Designing a minibinder against flagellar protein FliS

Target, FliS from Chloroflexota: MSNLLATQTYRANQVNGASPLDLLLMTYDAALIGCGQNNLSRTINALNLLRDSLDFSYDQEIALGFFRLYQYCADLARKGEFDEVATILRELRDAWAQVKEQYNPAQSLNNIAPSASPQQTPILAQLITAV

Starting binder: MKEKIIKQALNLAKVFIKIMKRVEKKTGKKYFKDDFYKYFYKHHHHHGHSGLSDDMEEILASFFAFLLNLLNN

All structures and binding changes here are computer predictions, not lab measurements.

1. The Q8L/L12Q/V15L/N72A variant is predicted to be a weaker binder than the starting design, our current lead, and has no reliable pose. In the lead, binder Q8, L12 and V15 run along helix 1 against the target's E91 to Q102 stretch, while binder N72 makes no lasting contact. Putting polar glutamine against target A95, W96 and V99 is a plausible cost, though the mutations can't be separated.

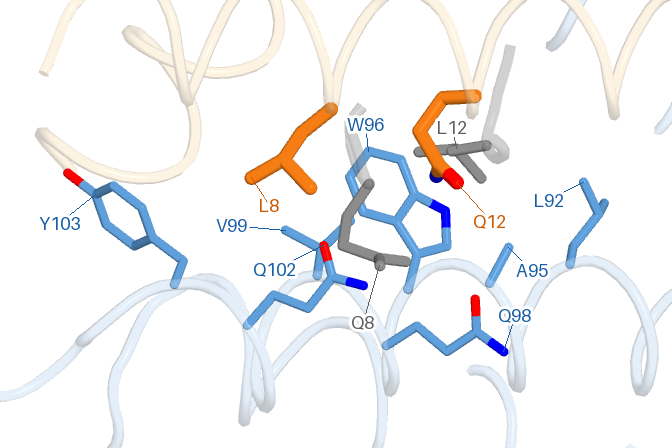
L12Q and Q8L near target A95, W96, Q98 and V99, with old side chains gray, new ones orange and target residues blue. In every panel, a dashed line is a polar contact in that particular model; the text goes by what most predictions agree on, which may be fewer bonds.

2. Predicted affinity for H47D/N69S shows no real departure from the current lead. Binder loop position 47 stays off the target either way. In helix 3, serine keeps the asparagine's contact with target Y58 and adds D55, so a small polar residue appears tolerable here. The lead stands.

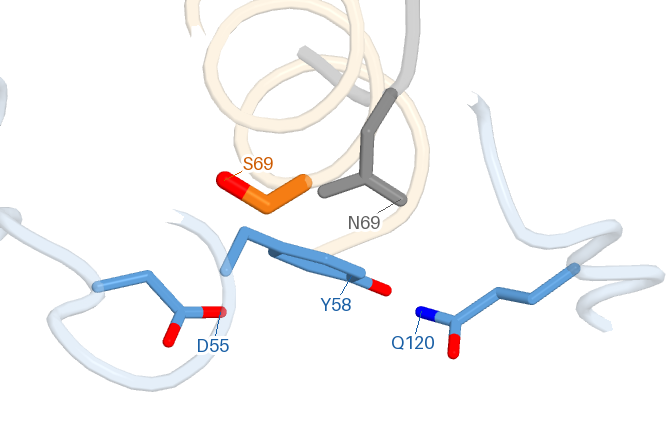
N69S with target D55 and Y58.

3. M20V/R22Y/V23Y/N72V is expected to bind far less tightly than the current lead, and the model can't place it with confidence. In the lead, binder M20 rests on target L69, R22 forms a salt bridge with target E91, and V23 meets target Y72. Tyrosine cannot replace that charge pairing and may be too bulky at 23.

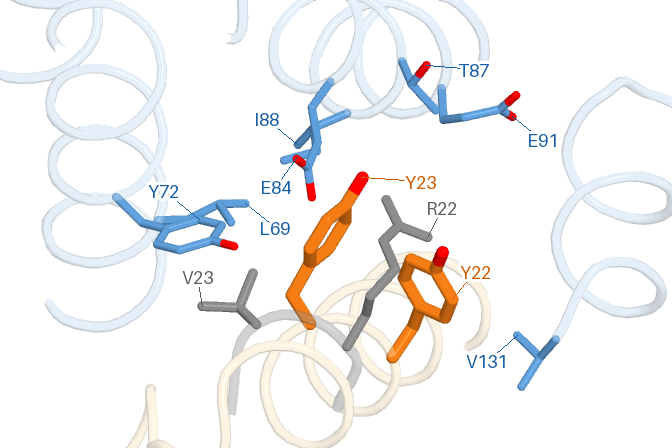
V23Y and R22Y near target L69, Y72 and E91.

4. A9R/K26E/T27I/L70I seems to hurt predicted binding, leaving no trustworthy pose. Binder A9 has no regular partner, but T27 touches target Y72 and L70 touches target W96. Binder K26 grazes target Y72 and E84, so glutamate there could repel E84. Isoleucine's branching near the backbone might also fit poorly at 70.

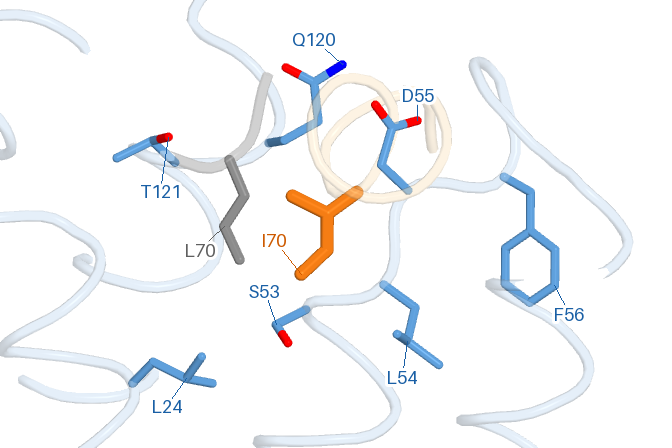
L70I laid onto the earlier design's pose, near target L24, L54 and D55.

5. The I5L/A61G variant is predicted to bind about the same as the current lead, which stays. Early in helix 1, leucine keeps isoleucine's contact with target Y103 but drops Q102. Binder position 61 has no lasting contact before or after, so little changes chemically at the interface.

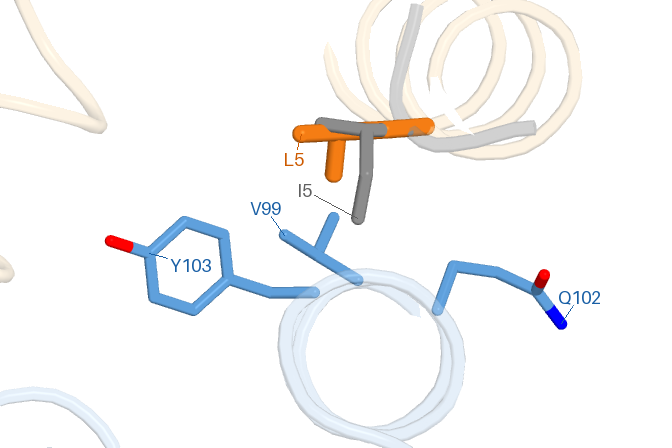
I5L with target V99, Q102 and Y103.

6. For I5L/I17F/K33P/L68R, predicted affinity improves, making this the current lead. Binder L5 now lies against both target Q102 and Y103, as isoleucine did, and F17 newly brushes target I62. Binder positions 33 and 68 stay clear of the target. These small contact changes don't explain the gain well.

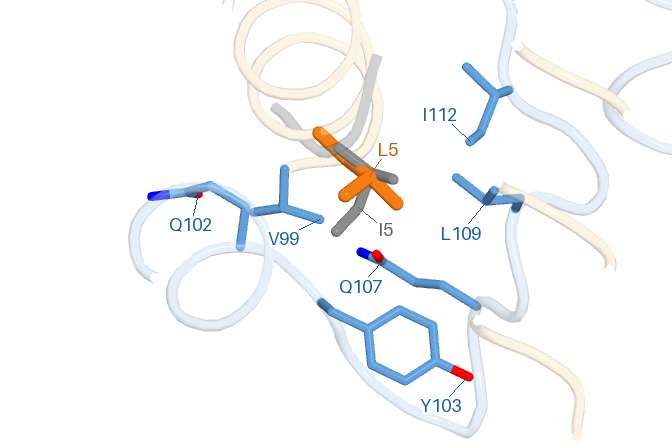
I5L near target Q102 and Y103, with the old binder laid onto the new pose.

7. L12W/L71H should, by prediction, bind much less tightly than the current lead, and no dependable pose emerges. Binder L12 sits against target A95, W96 and V99. Binder L71, in helix 3, contacts target V99 and Y103, with a backbone hydrogen bond to the latter. Tryptophan may overfill this hydrophobic patch, and histidine may be too polar for it.

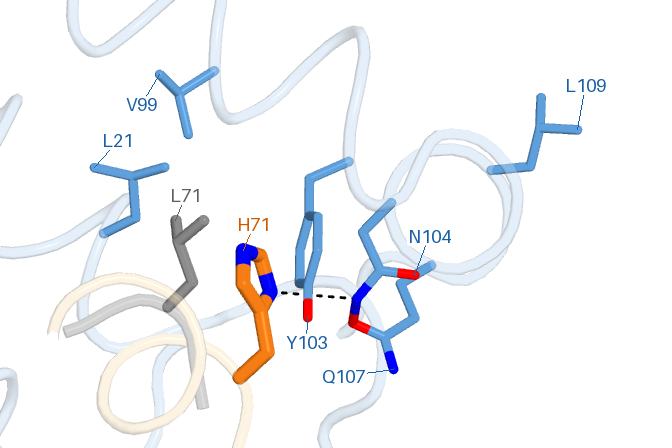
L71H near target L21, V99 and Y103.

8. L12P/V23F seems to hurt binding badly in the model, which finds no convincing pose. Proline removes the leucine facing target W96 and probably disrupts helix 1. Phenylalanine, like the earlier tyrosine, puts a large ring where a compact valine meets target Y72. Either could be responsible.

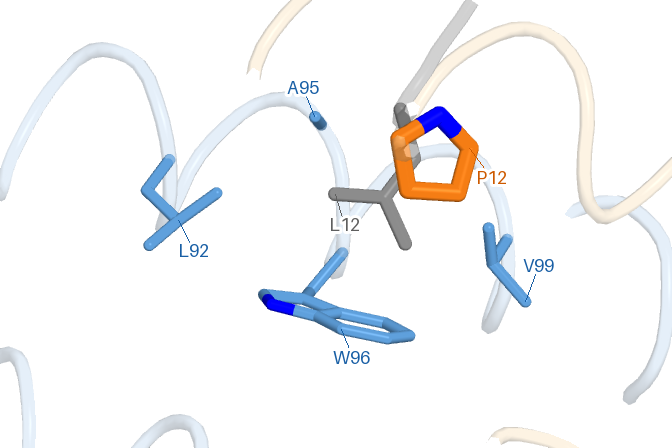
L12P near target A95, W96 and V99.

9. The M20F/F63M variant is a weaker predicted binder than the current lead. Binder F20 extends from target L69 onto G65 and F66, but the pose moves and binder F16 gives up target G65 and L69 while gaining W96. In helix 3, M63 loses the phenylalanine's contact with target I62. The new ring may just be displacing its neighbor.

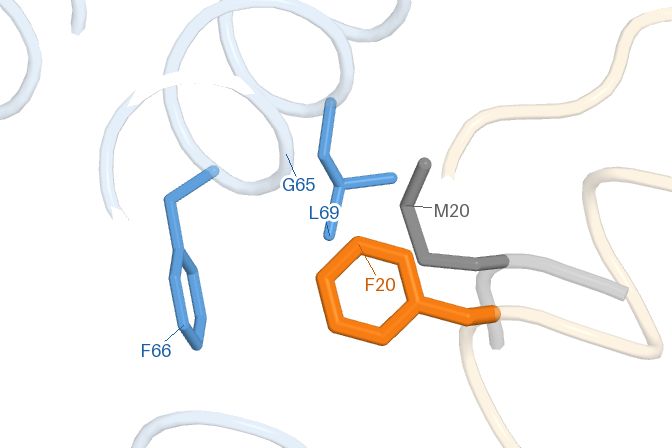
M20F with target G65, F66 and L69.

10. Computed affinity for V15E/F66Y declines from the current lead, with a shift in pose. Binder V15 touches target E91, L92 and A95, whereas glutamate keeps only A95, perhaps repelled by E91. Binder Y66 retains the phenylalanine's partners, target L54, I62, A63 and F66, although its hydroxyl may be unwelcome among them.

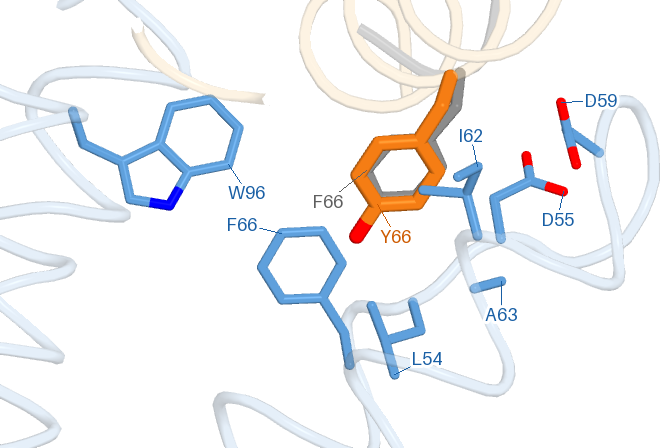
F66Y with target L54, I62, A63 and F66.

11. E57M/R68L is expected to bind more tightly and becomes the current lead. Neither charged helix 3 residue had a steady partner. Now the restored L68 meets target I123 and M57 grazes target I128, suggesting that this end of the target suits nonpolar side chains. The pose also adjusts: binder K18 gains a salt bridge to target E91, while binder S62 leaves target D59.

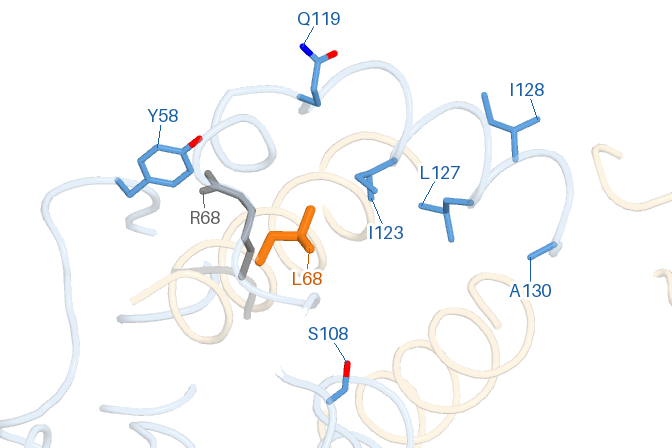
R68L near target I123, L127 and I128.

12. N69M/N72Y seems to hurt modelled binding. In the current lead, binder N69 hydrogen-bonds to target D55 and touches Y58, and methionine does neither. Binder Y72 finds target L24, where asparagine had no partner, but the pose shifts and the salt bridge from binder K18 goes. The lost polar interactions may outweigh the new packing.

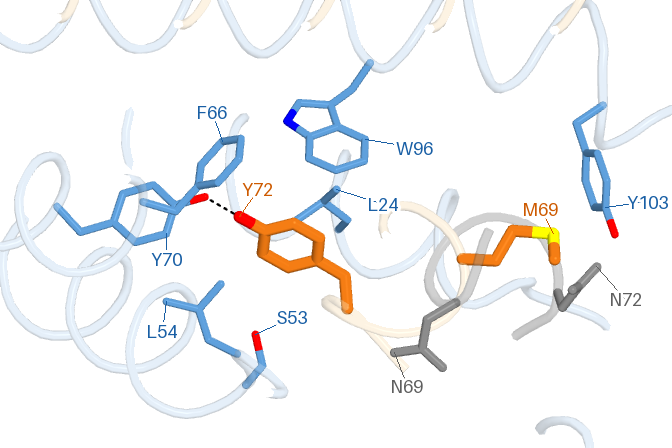
N72Y and N69M near target L24, S53 and L54, with the old binder laid onto the new pose.

13. The F16I/M57I variant is predicted to be a far weaker binder than the current lead. Binder F16, midway along helix 1, spans target G65, F66 and L69, while isoleucine reaches only F66. Binder I57 loses the light touch on target I128, and the pose moves. A broad ring probably covers the surface by target G65 better than a short, branched chain.

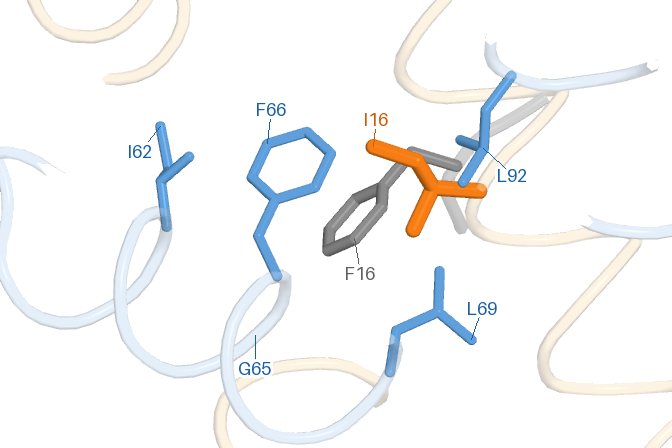
F16I with target G65, F66 and L69.

14. Predicted affinity for K2S/L67M shows a large improvement, so it becomes the current lead. In helix 3, M67 keeps leucine's contact with target W96 and adds V99, plausibly because methionine is longer and more flexible. Binder position 2 stays off the target, but neighboring M1 gains target L127, so either mutation could contribute. Binder F16 also lets go of target L69.

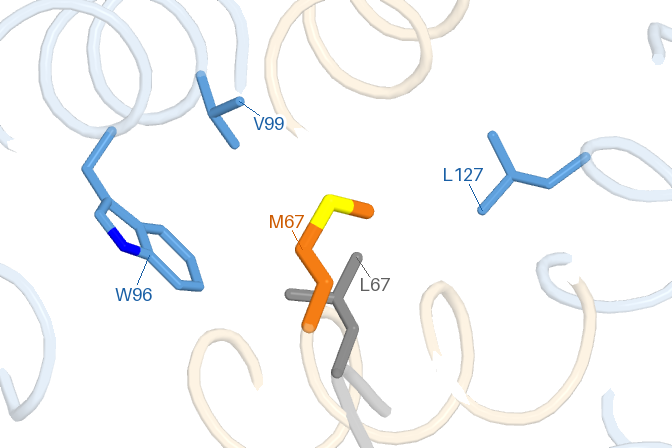
L67M with target W96, V99 and L127.

15. Y31F/N69S is expected to bind far less tightly than the current lead. Binder loop residue F31 stays on target R68, adding a backbone hydrogen bond to it and a contact with L69. Binder S69 touches target D55 and Y58 but lacks the asparagine's hydrogen bond to D55. The pose shifts, and binder M1 leaves target I123 and L127. N69S looked harmless in design 2, so Y31F or the changed background may matter.

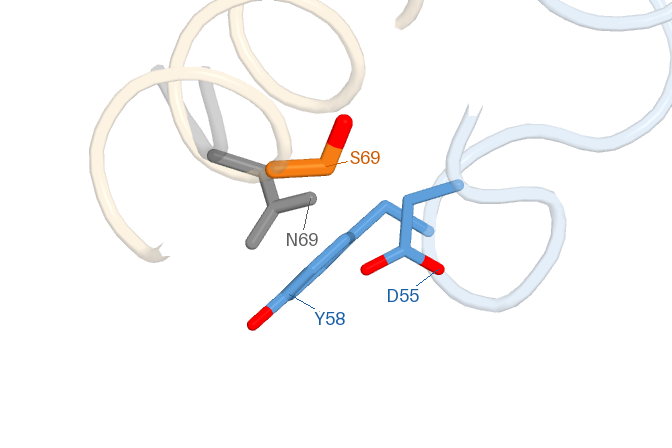
N69S with target D55 and Y58.

16. M1T/Q8W/L12V/F66N seems to hurt predicted binding severely, and the pose moves. Binder T1 loses methionine's hold on target I123, Q126 and L127, W8 drops target Q98, and V12 no longer reaches target V99. Binder N66 only skims target S53 and L54, where phenylalanine sat among L54, I62, A63, F66 and W96. Lost hydrophobic packing at several sites is the likely cause.

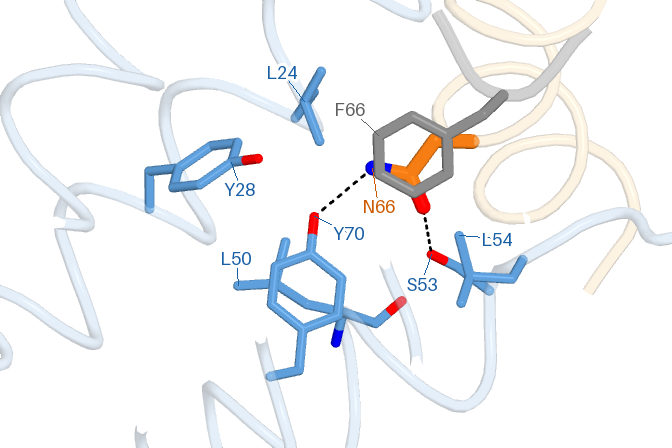
F66N near target L50, S53 and L54, with the old binder laid onto the new pose.

17. The N11Q/Y31F variant is a much weaker predicted binder than the current lead. Binder Q11 loses a faint contact with target A95, and F31 again stays on target R68 with an added backbone hydrogen bond. Elsewhere, binder F17, M57 and L60 leave target I62, I128 and V131, respectively. Both Y31F designs fare badly, which casts suspicion on removing the hydroxyl, but the local contacts don't show why.

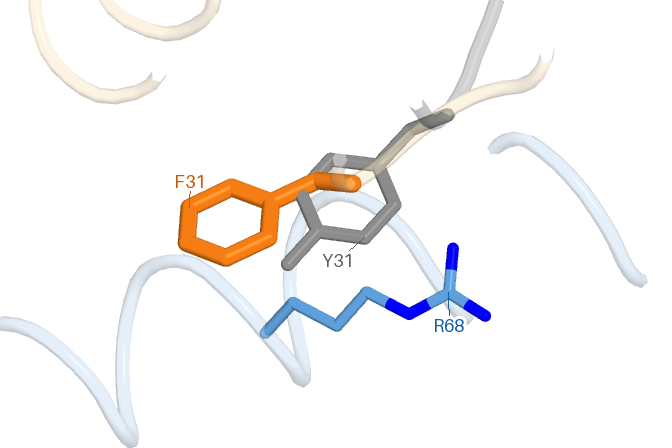
Y31F with target R68.

The best overall is design 14, which carries K2S/I5L/I17F/K33P/E57M/L67M relative to the start. It is predicted to bind far better than the starting design, with a confidently modelled interface.

Final binder: MSEKLIKQALNLAKVFFKIMKRVEKKTGKKYFPDDFYKYFYKHHHHHGHSGLSDDMMEILASFFAFMLNLLNN

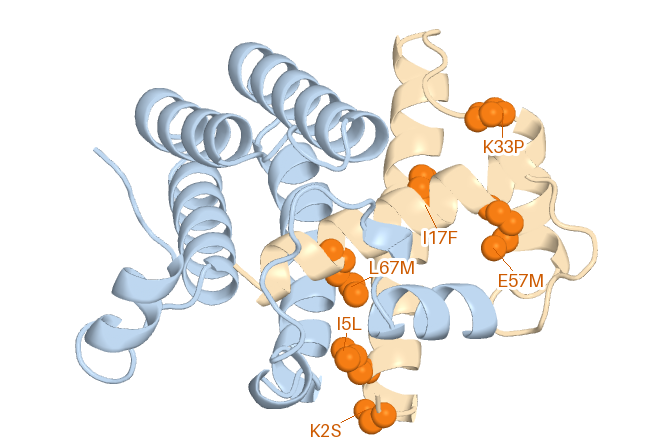
The final complex, with the target pale blue, the binder pale orange and side chains that differ from the start as orange spheres.

So what does FliS want? Mutations always came in groups, so preferences at single positions are inferences. The predictions favor a mostly hydrophobic face built from binder helices 1 and 3. On helix 1, that means leucine at 12 against target A95, W96 and V99, valine at 15 by target L92, phenylalanine at 16 over target G65 and F66, and a compact residue at 23 by target Y72. On helix 3, they favor phenylalanine at 63 and 66 around target I62 and F66, methionine at 67 on target W96 and V99, and leucine at 70 and 71 beside those same residues. Binder M1, M57 and L68 add nonpolar cover along the target's I123 to I128 stretch.

Around that core, the favored design pairs binder K18 and K26 with target E91 and E84, hydrogen-bonds binder N69 to target D55, and keeps binder Y31 by target R68. The predictions argue against acidic residues facing those glutamates, polar residues or proline in the core, changing the size of binder L12, larger rings at binder 20 or 23, and smaller replacements for binder F16 or F66.